An arginine on a loop of the target, a YbaK/aminoacyl-tRNA synthetase-associated domain-containing protein from Vibrionaceae, touches four binder residues at once. It borders a patch of proline, methionine and leucine ringed by more positive charges, where the 79-residue starting minibinder lays its second and third helices. All structures and binding effects described here are predicted, not measured.

Target sequence: MYADPNWQTPVTAALDSAHIRYQILWQSRATQSIEETAKQRGIDPSQMLKTMVLRDMGGRYAVACVPGDQQVSPPKVRQRLGWRRMTLASAQQVQSTTGYARGTVAPLGLSPDLALVFDEQIWDYETVTISSGDPHAGLWVRVKDLLALCQPLRAEICRNRANQMKE

Starting binder: DYKELFEYLEKNYKDKNPEIYQILKDSLDILVYYYEFMGDKEFENMSLLDAFFEMFDEYKDEIDEDEMEEVKEEIREDL

A model of the two together, with the target as the first chain:
């Protein structure tokens, strides 16, 4: 972990190069989950984007990004891309295709050869957090800036959730 | 438990219906990822089997619907 003013990751480098402002959200104490971190910061869990790497049966890789309280539907991602049946990429595949460890993947600093798909609900947020590539730091950015930089495909890719008891 | 479910699927479907087996296995892999890695709370009030079927249902357009329901009924009866 960097405790040093020169700390940077491929994600912060991409933001800096694009002159995009962001806040670093340090996890200065061990936390049990992303939801716990969000509570400590007063950030809604839905704003904490989850990024997931998928592989189709043809060996092509996509990076899917959804609100933090949602789950990716691999069939919806493959339908948007026109690809073959998709599933979760293994931890080794995540590392080799993105350079990130599973769980630290960000939608920035990625090879342009990877397809990048954002759930359309993300356009409804003013700000979101993304991983920094470092498990101890999140990055808080404006959605408009993030979208302009990474230019993801837009689609409905969240799983239709089991009946949530929310109203 | 999900280890027992992986073993059940392999025993009962891998040779019998390899295509369905792969989709069942993929569904369970994703469920385990959400439980263990992402800390997802959607399923905390559901049985493992019900949560697994929710994941399997995502593949409904990639499987014959009648076959999918028959598989779910078989698994539910056995477990």
């Amino acid at each position: 972990m960097y405790a040093d003013p020169n700390w940077q990751t491929p994600v912060t480098a991409a933001l800096d190069s694009a002159h995009i402002r962001y806040q670093i959200l340090w996890q200065s104490r061990a936390t049990q989950s992303i939801e716990e971190t969000a509570k400590q910061r007063g950030i809604d869990p839905s704003q904490m984007l989850k990024t997931m790497v998928l592989r189709d049966m043809g060996g092509r890789y996509a990076v899917a990004c959804v609100p933090g309280d949602q789950q990716v539907s691999p069939p919806k991602v493959r339908q948007r891309l026109g690809w073959r049946r998709m599933t979760l990429a293994s931890a080794q595949q995540v590392q080799s295709t993105t350079g990130y460890a599973r769980g630290t993947v960000a939608p920035l600093g990625l090879s342009p050869d990877l397809a990048l798909v954002f759930d359309e609900q993300i356009w409804d947020y003013e700000t979101v957090t993304i991983s920094s590539g470092d498990p101890h730091a999140g990055l808080w950015v404006r959605v408009k800036d993030l979208l302009a930089l990474c230019q993801p495909l837009r689609a409905e890719i969240c799983r239709n959730r089991a009946n949530q008891m929310k109203e | 438990d999900y280890k027992e479910l992986f073993e059940y699927l392999e025993k009962n479907y891998k040779d019998k219906n390899p295509e369905i087996y792969q989709i069942l296995k993929d569904s369970l892999d994703i469920l385990v990822y959400y439980y263990e890695f992402m800390g997802d709370k959607e399923f905390e009030n559901m049985s493992l089997l019900d949560a697994f079927f929710e994941m399997f249902d995502e593949y409904k357009d990639e499987i014959d619907e009648d076959e999918m329901e028959e598989v779910k009924e078989e698994i539910r009866e056995d477990l």

Each variant swaps a few binder residues and is compared with the reference, the best design so far.

## Variant 1: I30D, M38A, M55I, E58R

Binder Ile30 rests on target Pro74, and Met38 on target Lys50. Binder Met55 and Glu58 lean on that arginine, Arg159, and Glu58 also hydrogen-bonds to target Ser73.

The variant is far less likely to bind, by the model, and has no reliable pose. Plausibly, Asp30 brings charge into a nonpolar patch while Arg58 repels target Arg159.

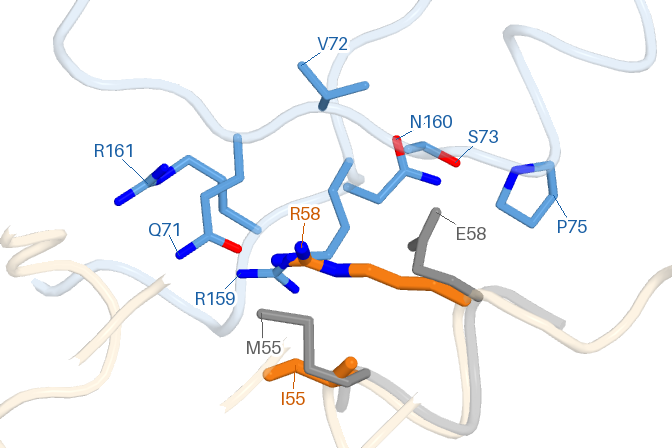
E58R and M55I, laid onto the earlier pose near target Ser73, Pro75 and Arg159, with old side chains gray, new ones orange and target residues blue. Throughout, dashed lines are the polar contacts of just the one model drawn; a bond that most other predictions lack is treated as absent in the text.

## Variant 2: I30V, D40L, E42Y, F43Y

Besides Ile30, the swaps replace three binder loop residues that touch target Gln71. Asp40 also forms salt bridges with target Lys50 and Arg161, and Glu42 with Arg159 and Arg161, while Phe43 meets Arg159.

The result is a predicted loss. Val30 touches target Leu88 instead of Pro74, Leu40 meets target Ile34 and Gln71, and the new tyrosines make little contact. Giving up the loop's salt bridges may cost more than the new packing returns.

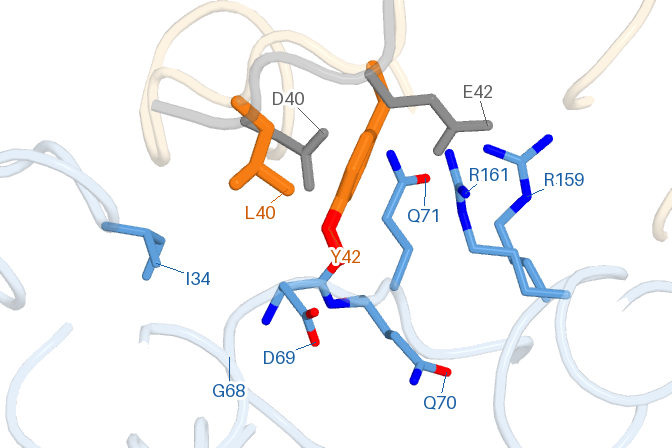
E42Y and D40L near target Ile34, Gln71, Arg159 and Arg161.

## Variant 3: E54D, K60E

Binder Glu54 only grazes target Arg159, and Lys60 has no lasting target contact.

Predicted binding is essentially unchanged, so the starting design remains the reference. Asp54 gains a salt bridge and a backbone hydrogen bond to target Arg159. Binder Glu58 also pairs with that arginine, but Glu42 lets go, suggesting that the acids largely trade one partner.

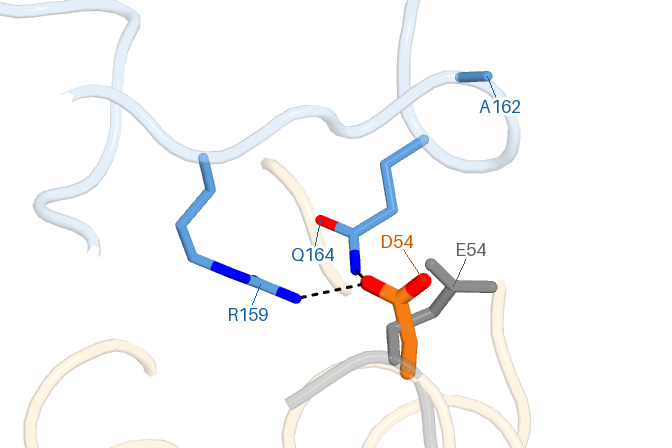
E54D beside target Arg159, Ala162 and Gln164.

## Variant 4: I30L, E54S, E58D, E62D

Binder Ile30 sits on target Pro74, Glu54 skims Arg159, and Glu58 touches Ser73 and Arg159. Binder Glu62 pairs with target Arg78 and lies against Arg85.

The set is computed to be favorable, and all four swaps enter the reference. Leu30 spans target Pro74 and Leu88, Ser54 hydrogen-bonds to Arg159, and Asp58 pairs with Arg159 while touching Pro75. Asp62 keeps the old contacts, though binder Glu42 leaves target Arg161. Fuller nonpolar packing and well-placed short polar groups may both contribute, but no swap is isolated.

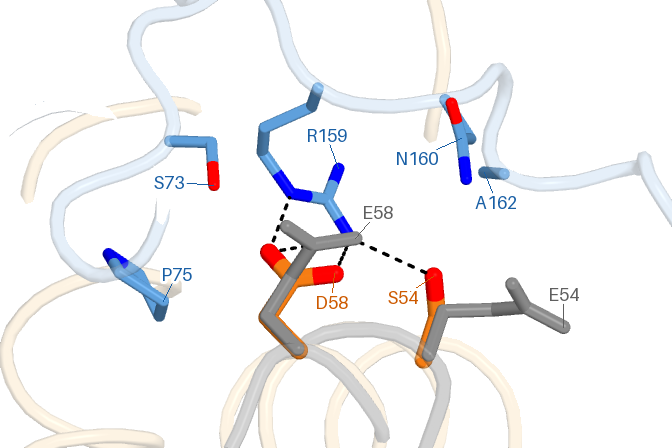
E58D and E54S near target Ser73, Pro75 and Arg159.

## Variant 5: G39L, D40R

Binder Gly39 has no regular target partner. Its neighbor Asp40 pairs with target Lys50 and hydrogen-bonds to Gln71.

Predicted binding is reduced. Leu39 reaches target Ile34, Glu35, Asp69 and Gln71, and Arg40 makes a backbone hydrogen bond to Glu35, but the Lys50 salt bridge disappears. As in variant 2, removing that acid may matter, and replacing glycine could also strain the loop.

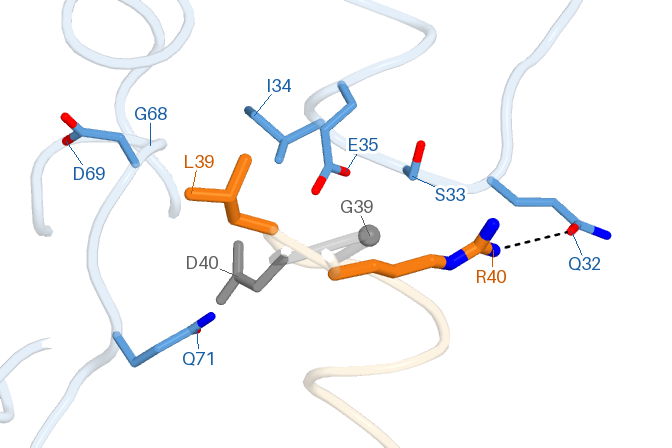
G39L and D40R near target Ile34, Glu35, Asp69 and Gln71, with the old binder laid onto the new pose.

## Variant 6: L30T, S54Y

Binder Leu30 covers target Pro74 and Leu88, while Ser54 hydrogen-bonds to Arg159.

A large predicted loss follows. Tyr54 lies along target Arg159, Ala162 and Met165, but Thr30 retains only Leu88, and binder Tyr59 slips off target Pro75. New contacts at the edge apparently cannot replace packing on the prolines.

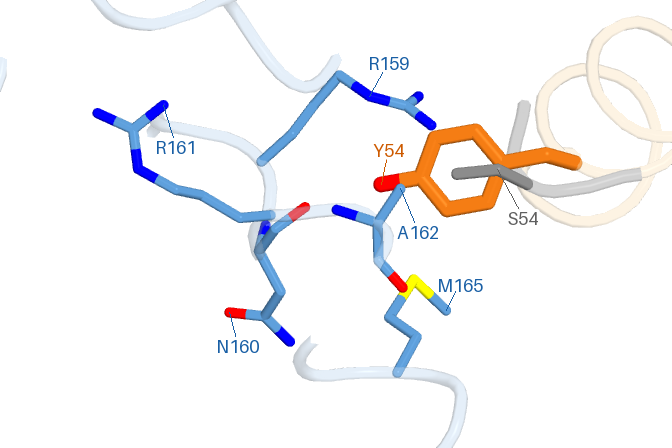
S54Y beside target Arg159, Ala162 and Met165.

## Variant 7: L30N, F37L, F43V, Y59E

Leu30 changes along with three binder aromatics. Phe37 rests on target Arg102 and Gly103, and Phe43 on Gln71. Tyr59 contacts target Pro75 and Arg85 and hydrogen-bonds to the Met86 backbone.

Together the swaps are predicted to be very harmful. Asn30 hydrogen-bonds to target Thr87 and keeps Leu88 but loses Pro74, and the other replacements hardly reach the target. The smaller side chains probably cannot cover what the rings did.

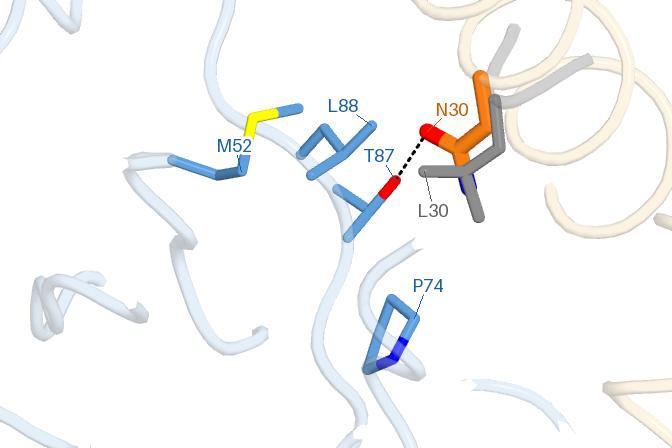
L30N among target Met52, Pro74, Thr87 and Leu88.

## Variant 8: Q22Y, L30Q, K41Y, Y59Q

Binder Gln22 and Lys41 just brush target Arg85 and Glu35, respectively. Leu30 and Tyr59 cover the target's two prolines.

Predicted binding is sharply reduced. Gln30 keeps both of leucine's partners and hydrogen-bonds to the target Val72 backbone, but Gln59 only skims Arg85, and the new tyrosines add little. Losing the Tyr59 ring and placing an amide in a nonpolar patch are both plausible costs.

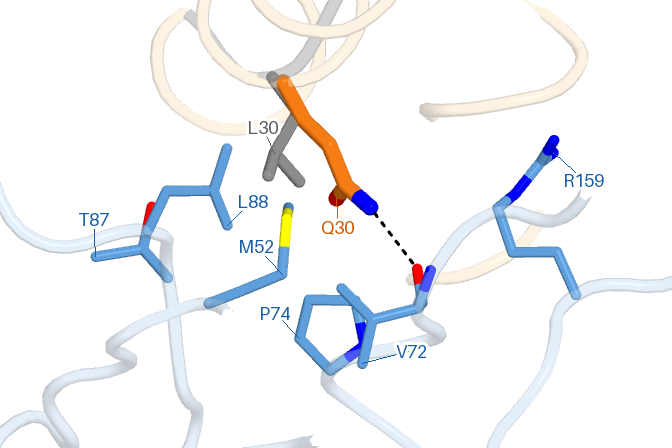
L30Q among target Val72, Pro74 and Leu88.

## Variant 9: L30S, Y34M

Binder Leu30 lies on target Pro74 and Leu88. One helical turn along, Tyr34 contacts target Met52 and Gln71 and hydrogen-bonds to the Val72 backbone.

The pair is computed to be strongly unfavorable, and the model settles on no clear pose. Serine offers little nonpolar surface and methionine lacks tyrosine's hydroxyl, so two neighboring anchors may weaken together.

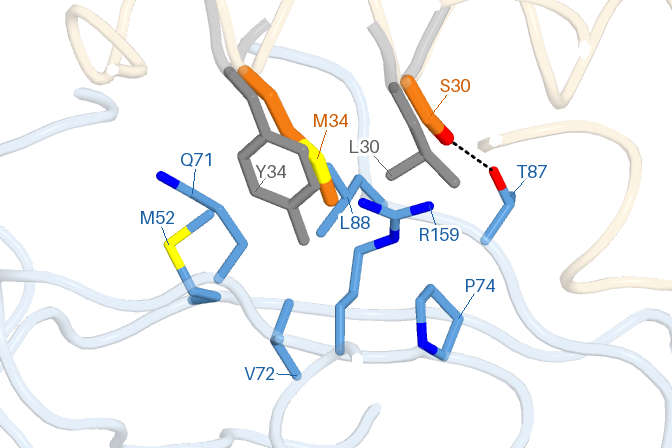
Y34M and L30S near target Met52, Val72, Pro74 and Leu88.

## Variant 10: I23D, Y34H, G39P, Y59I

Binder Ile23 leans on target Arg85, and Gly39 has no steady partner. Tyr34 and Tyr59 each hydrogen-bond to the target backbone.

By the model, this variant is much less likely to bind. No dependable pose shows why, but histidine is shorter than tyrosine, isoleucine's side chain cannot hydrogen-bond, and proline restricts the loop.

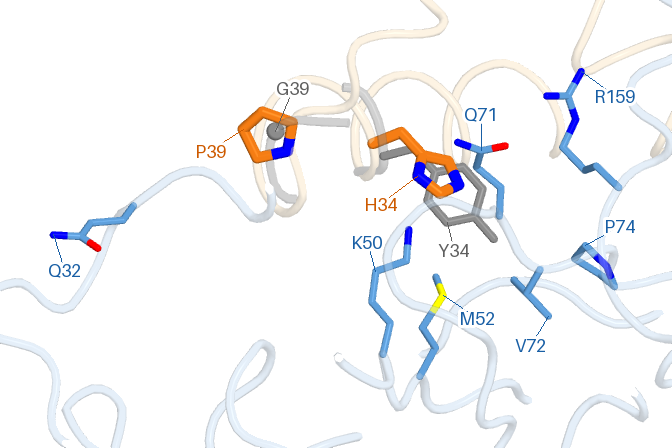
Y34H and G39P near target Lys50, Met52, Gln71 and Val72.

## Variant 11: D26A, F37W

Binder Asp26 pairs with target Arg85 and touches Thr87, while Phe37 lies on Arg102 and Gly103.

These swaps are predicted to be harmful. Ala26 keeps Thr87 but loses the salt bridge, although binder Gln22 now hydrogen-bonds to target Arg85. Trp37 only grazes Arg102, as leucine did, hinting that this spot suits phenylalanine's shape.

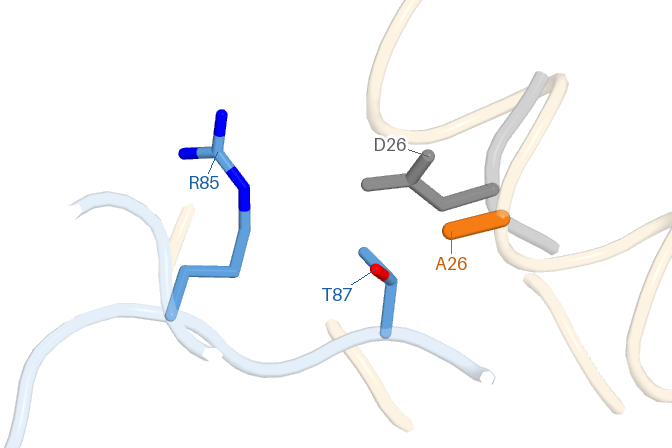
D26A beside target Arg85 and Thr87.

## Variant 12: D26N, L30W, Y34N, D62E

Binder Asp26 and Asp62 pair with target Arg85 and Arg78, respectively. Leu30 and Tyr34 cover the patch around target Met52 and Pro74.

The predicted loss is large, and the binder's placement is uncertain. Tryptophan may crowd the patch, while the asparagines give up a charge and a ring. Glu62 is a weaker suspect, since it makes the Arg78 salt bridge in the starting design.

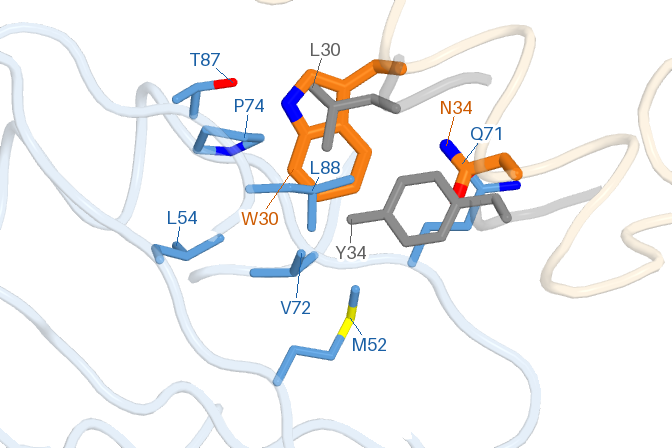
L30W and Y34N near target Met52, Val72, Pro74 and Leu88.

## Variant 13: Q22K, Y33K

Binder Gln22 hardly meets target Arg85, whereas Tyr33 nestles against Met52, Leu88 and Arg102.

Predicted binding is greatly reduced, with no trustworthy pose. Both lysines bring positive charge near target arginines. Y33K also removes a well-packed ring, making it the likelier cause.

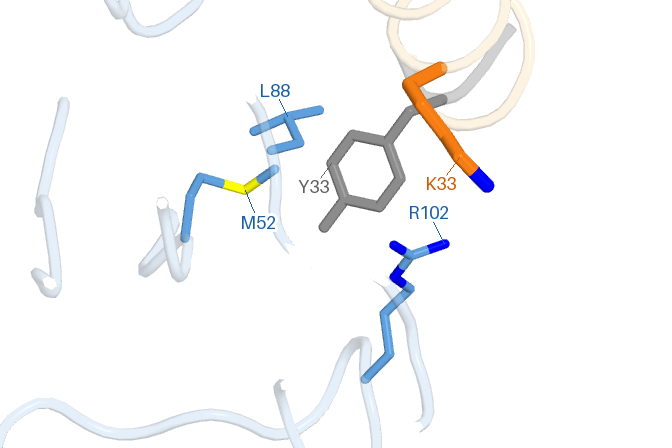
Y33K near target Met52, Leu88 and Arg102.

## Variant 14: Y35V, E42S

Binder Tyr35 makes no consistent target contact. Glu42 hydrogen-bonds to target Gln71 and pairs with Arg159.

The swaps bring a predicted gain, and both join the reference. Ser42 keeps the Gln71 hydrogen bond without the salt bridge, and Val35 stays clear of the target. The contacts do not explain the gain, though binder Asp58 may already satisfy Arg159.

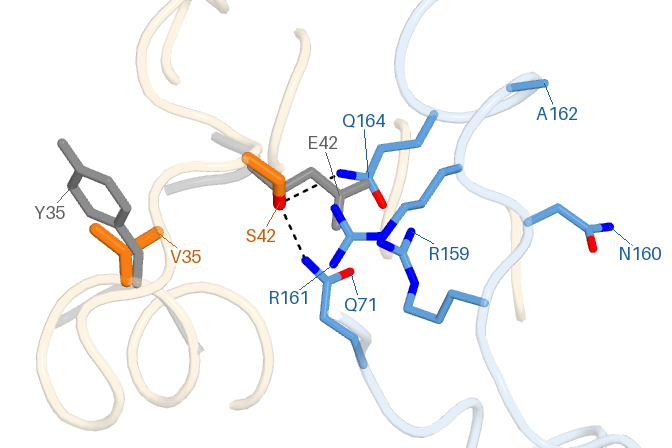
E42S and Y35V, with target Gln71, Arg159 and Arg161.

## Variant 15: F6Y, D57E

Neither binder Phe6, on the first helix, nor Asp57, on the third, touches the target steadily.

The pair is predicted to be harmless but no real help, and the reference stands. Both new residues remain outside the interface, which probably explains the small effect.

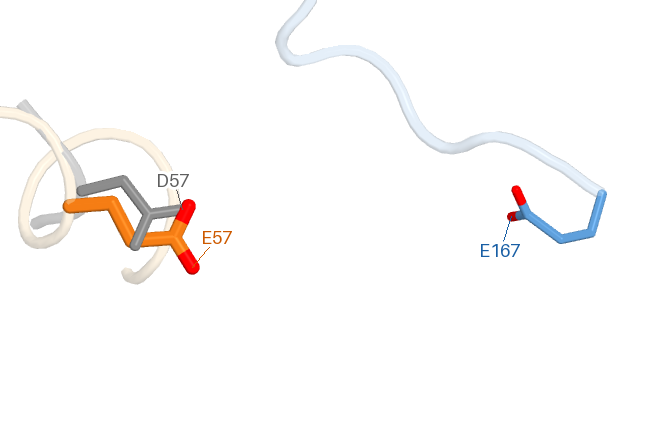
D57E with target Glu167.

## The design and the site

The best design is variant 14, which carries I30L, Y35V, E42S, E54S, E58D and E62D. By the model, it is far more likely to bind than the start, and its interface is confidently predicted.

Final binder: DYKELFEYLEKNYKDKNPEIYQILKDSLDLLVYYVEFMGDKSFENMSLLDAFFSMFDDYKDDIDEDEMEEVKEEIREDL

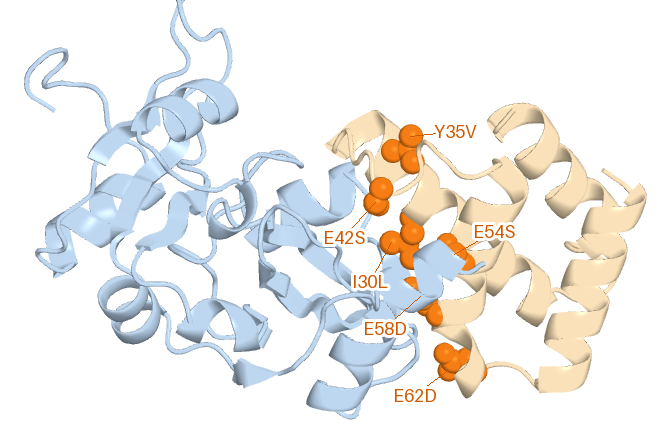
The final complex, with the target pale blue, the binder pale orange and side chains that differ from the start as orange spheres.

The predictions favor a nonpolar and aromatic center, though every swap is judged in company. Binder position 30 appears to suit leucine, against target Pro74. Binder Tyr33 covers target Met52 and Leu88, Phe37 lies on Arg102 and Gly103, and Tyr34 and Tyr59 combine packing with hydrogen bonds to the target backbone.

Around that center, the predictions favor aspartates at binder positions 26, 40, 58 and 62, facing target Arg85, Lys50, Arg159 and Arg78, respectively. Serines at 42 and 54 suffice beside target Gln71 and Arg159. They disfavor polar or oversized residues at 30, replacing the interface aromatics, bringing positive charge to this basic rim, and trading established anchors for extra contacts at the edge.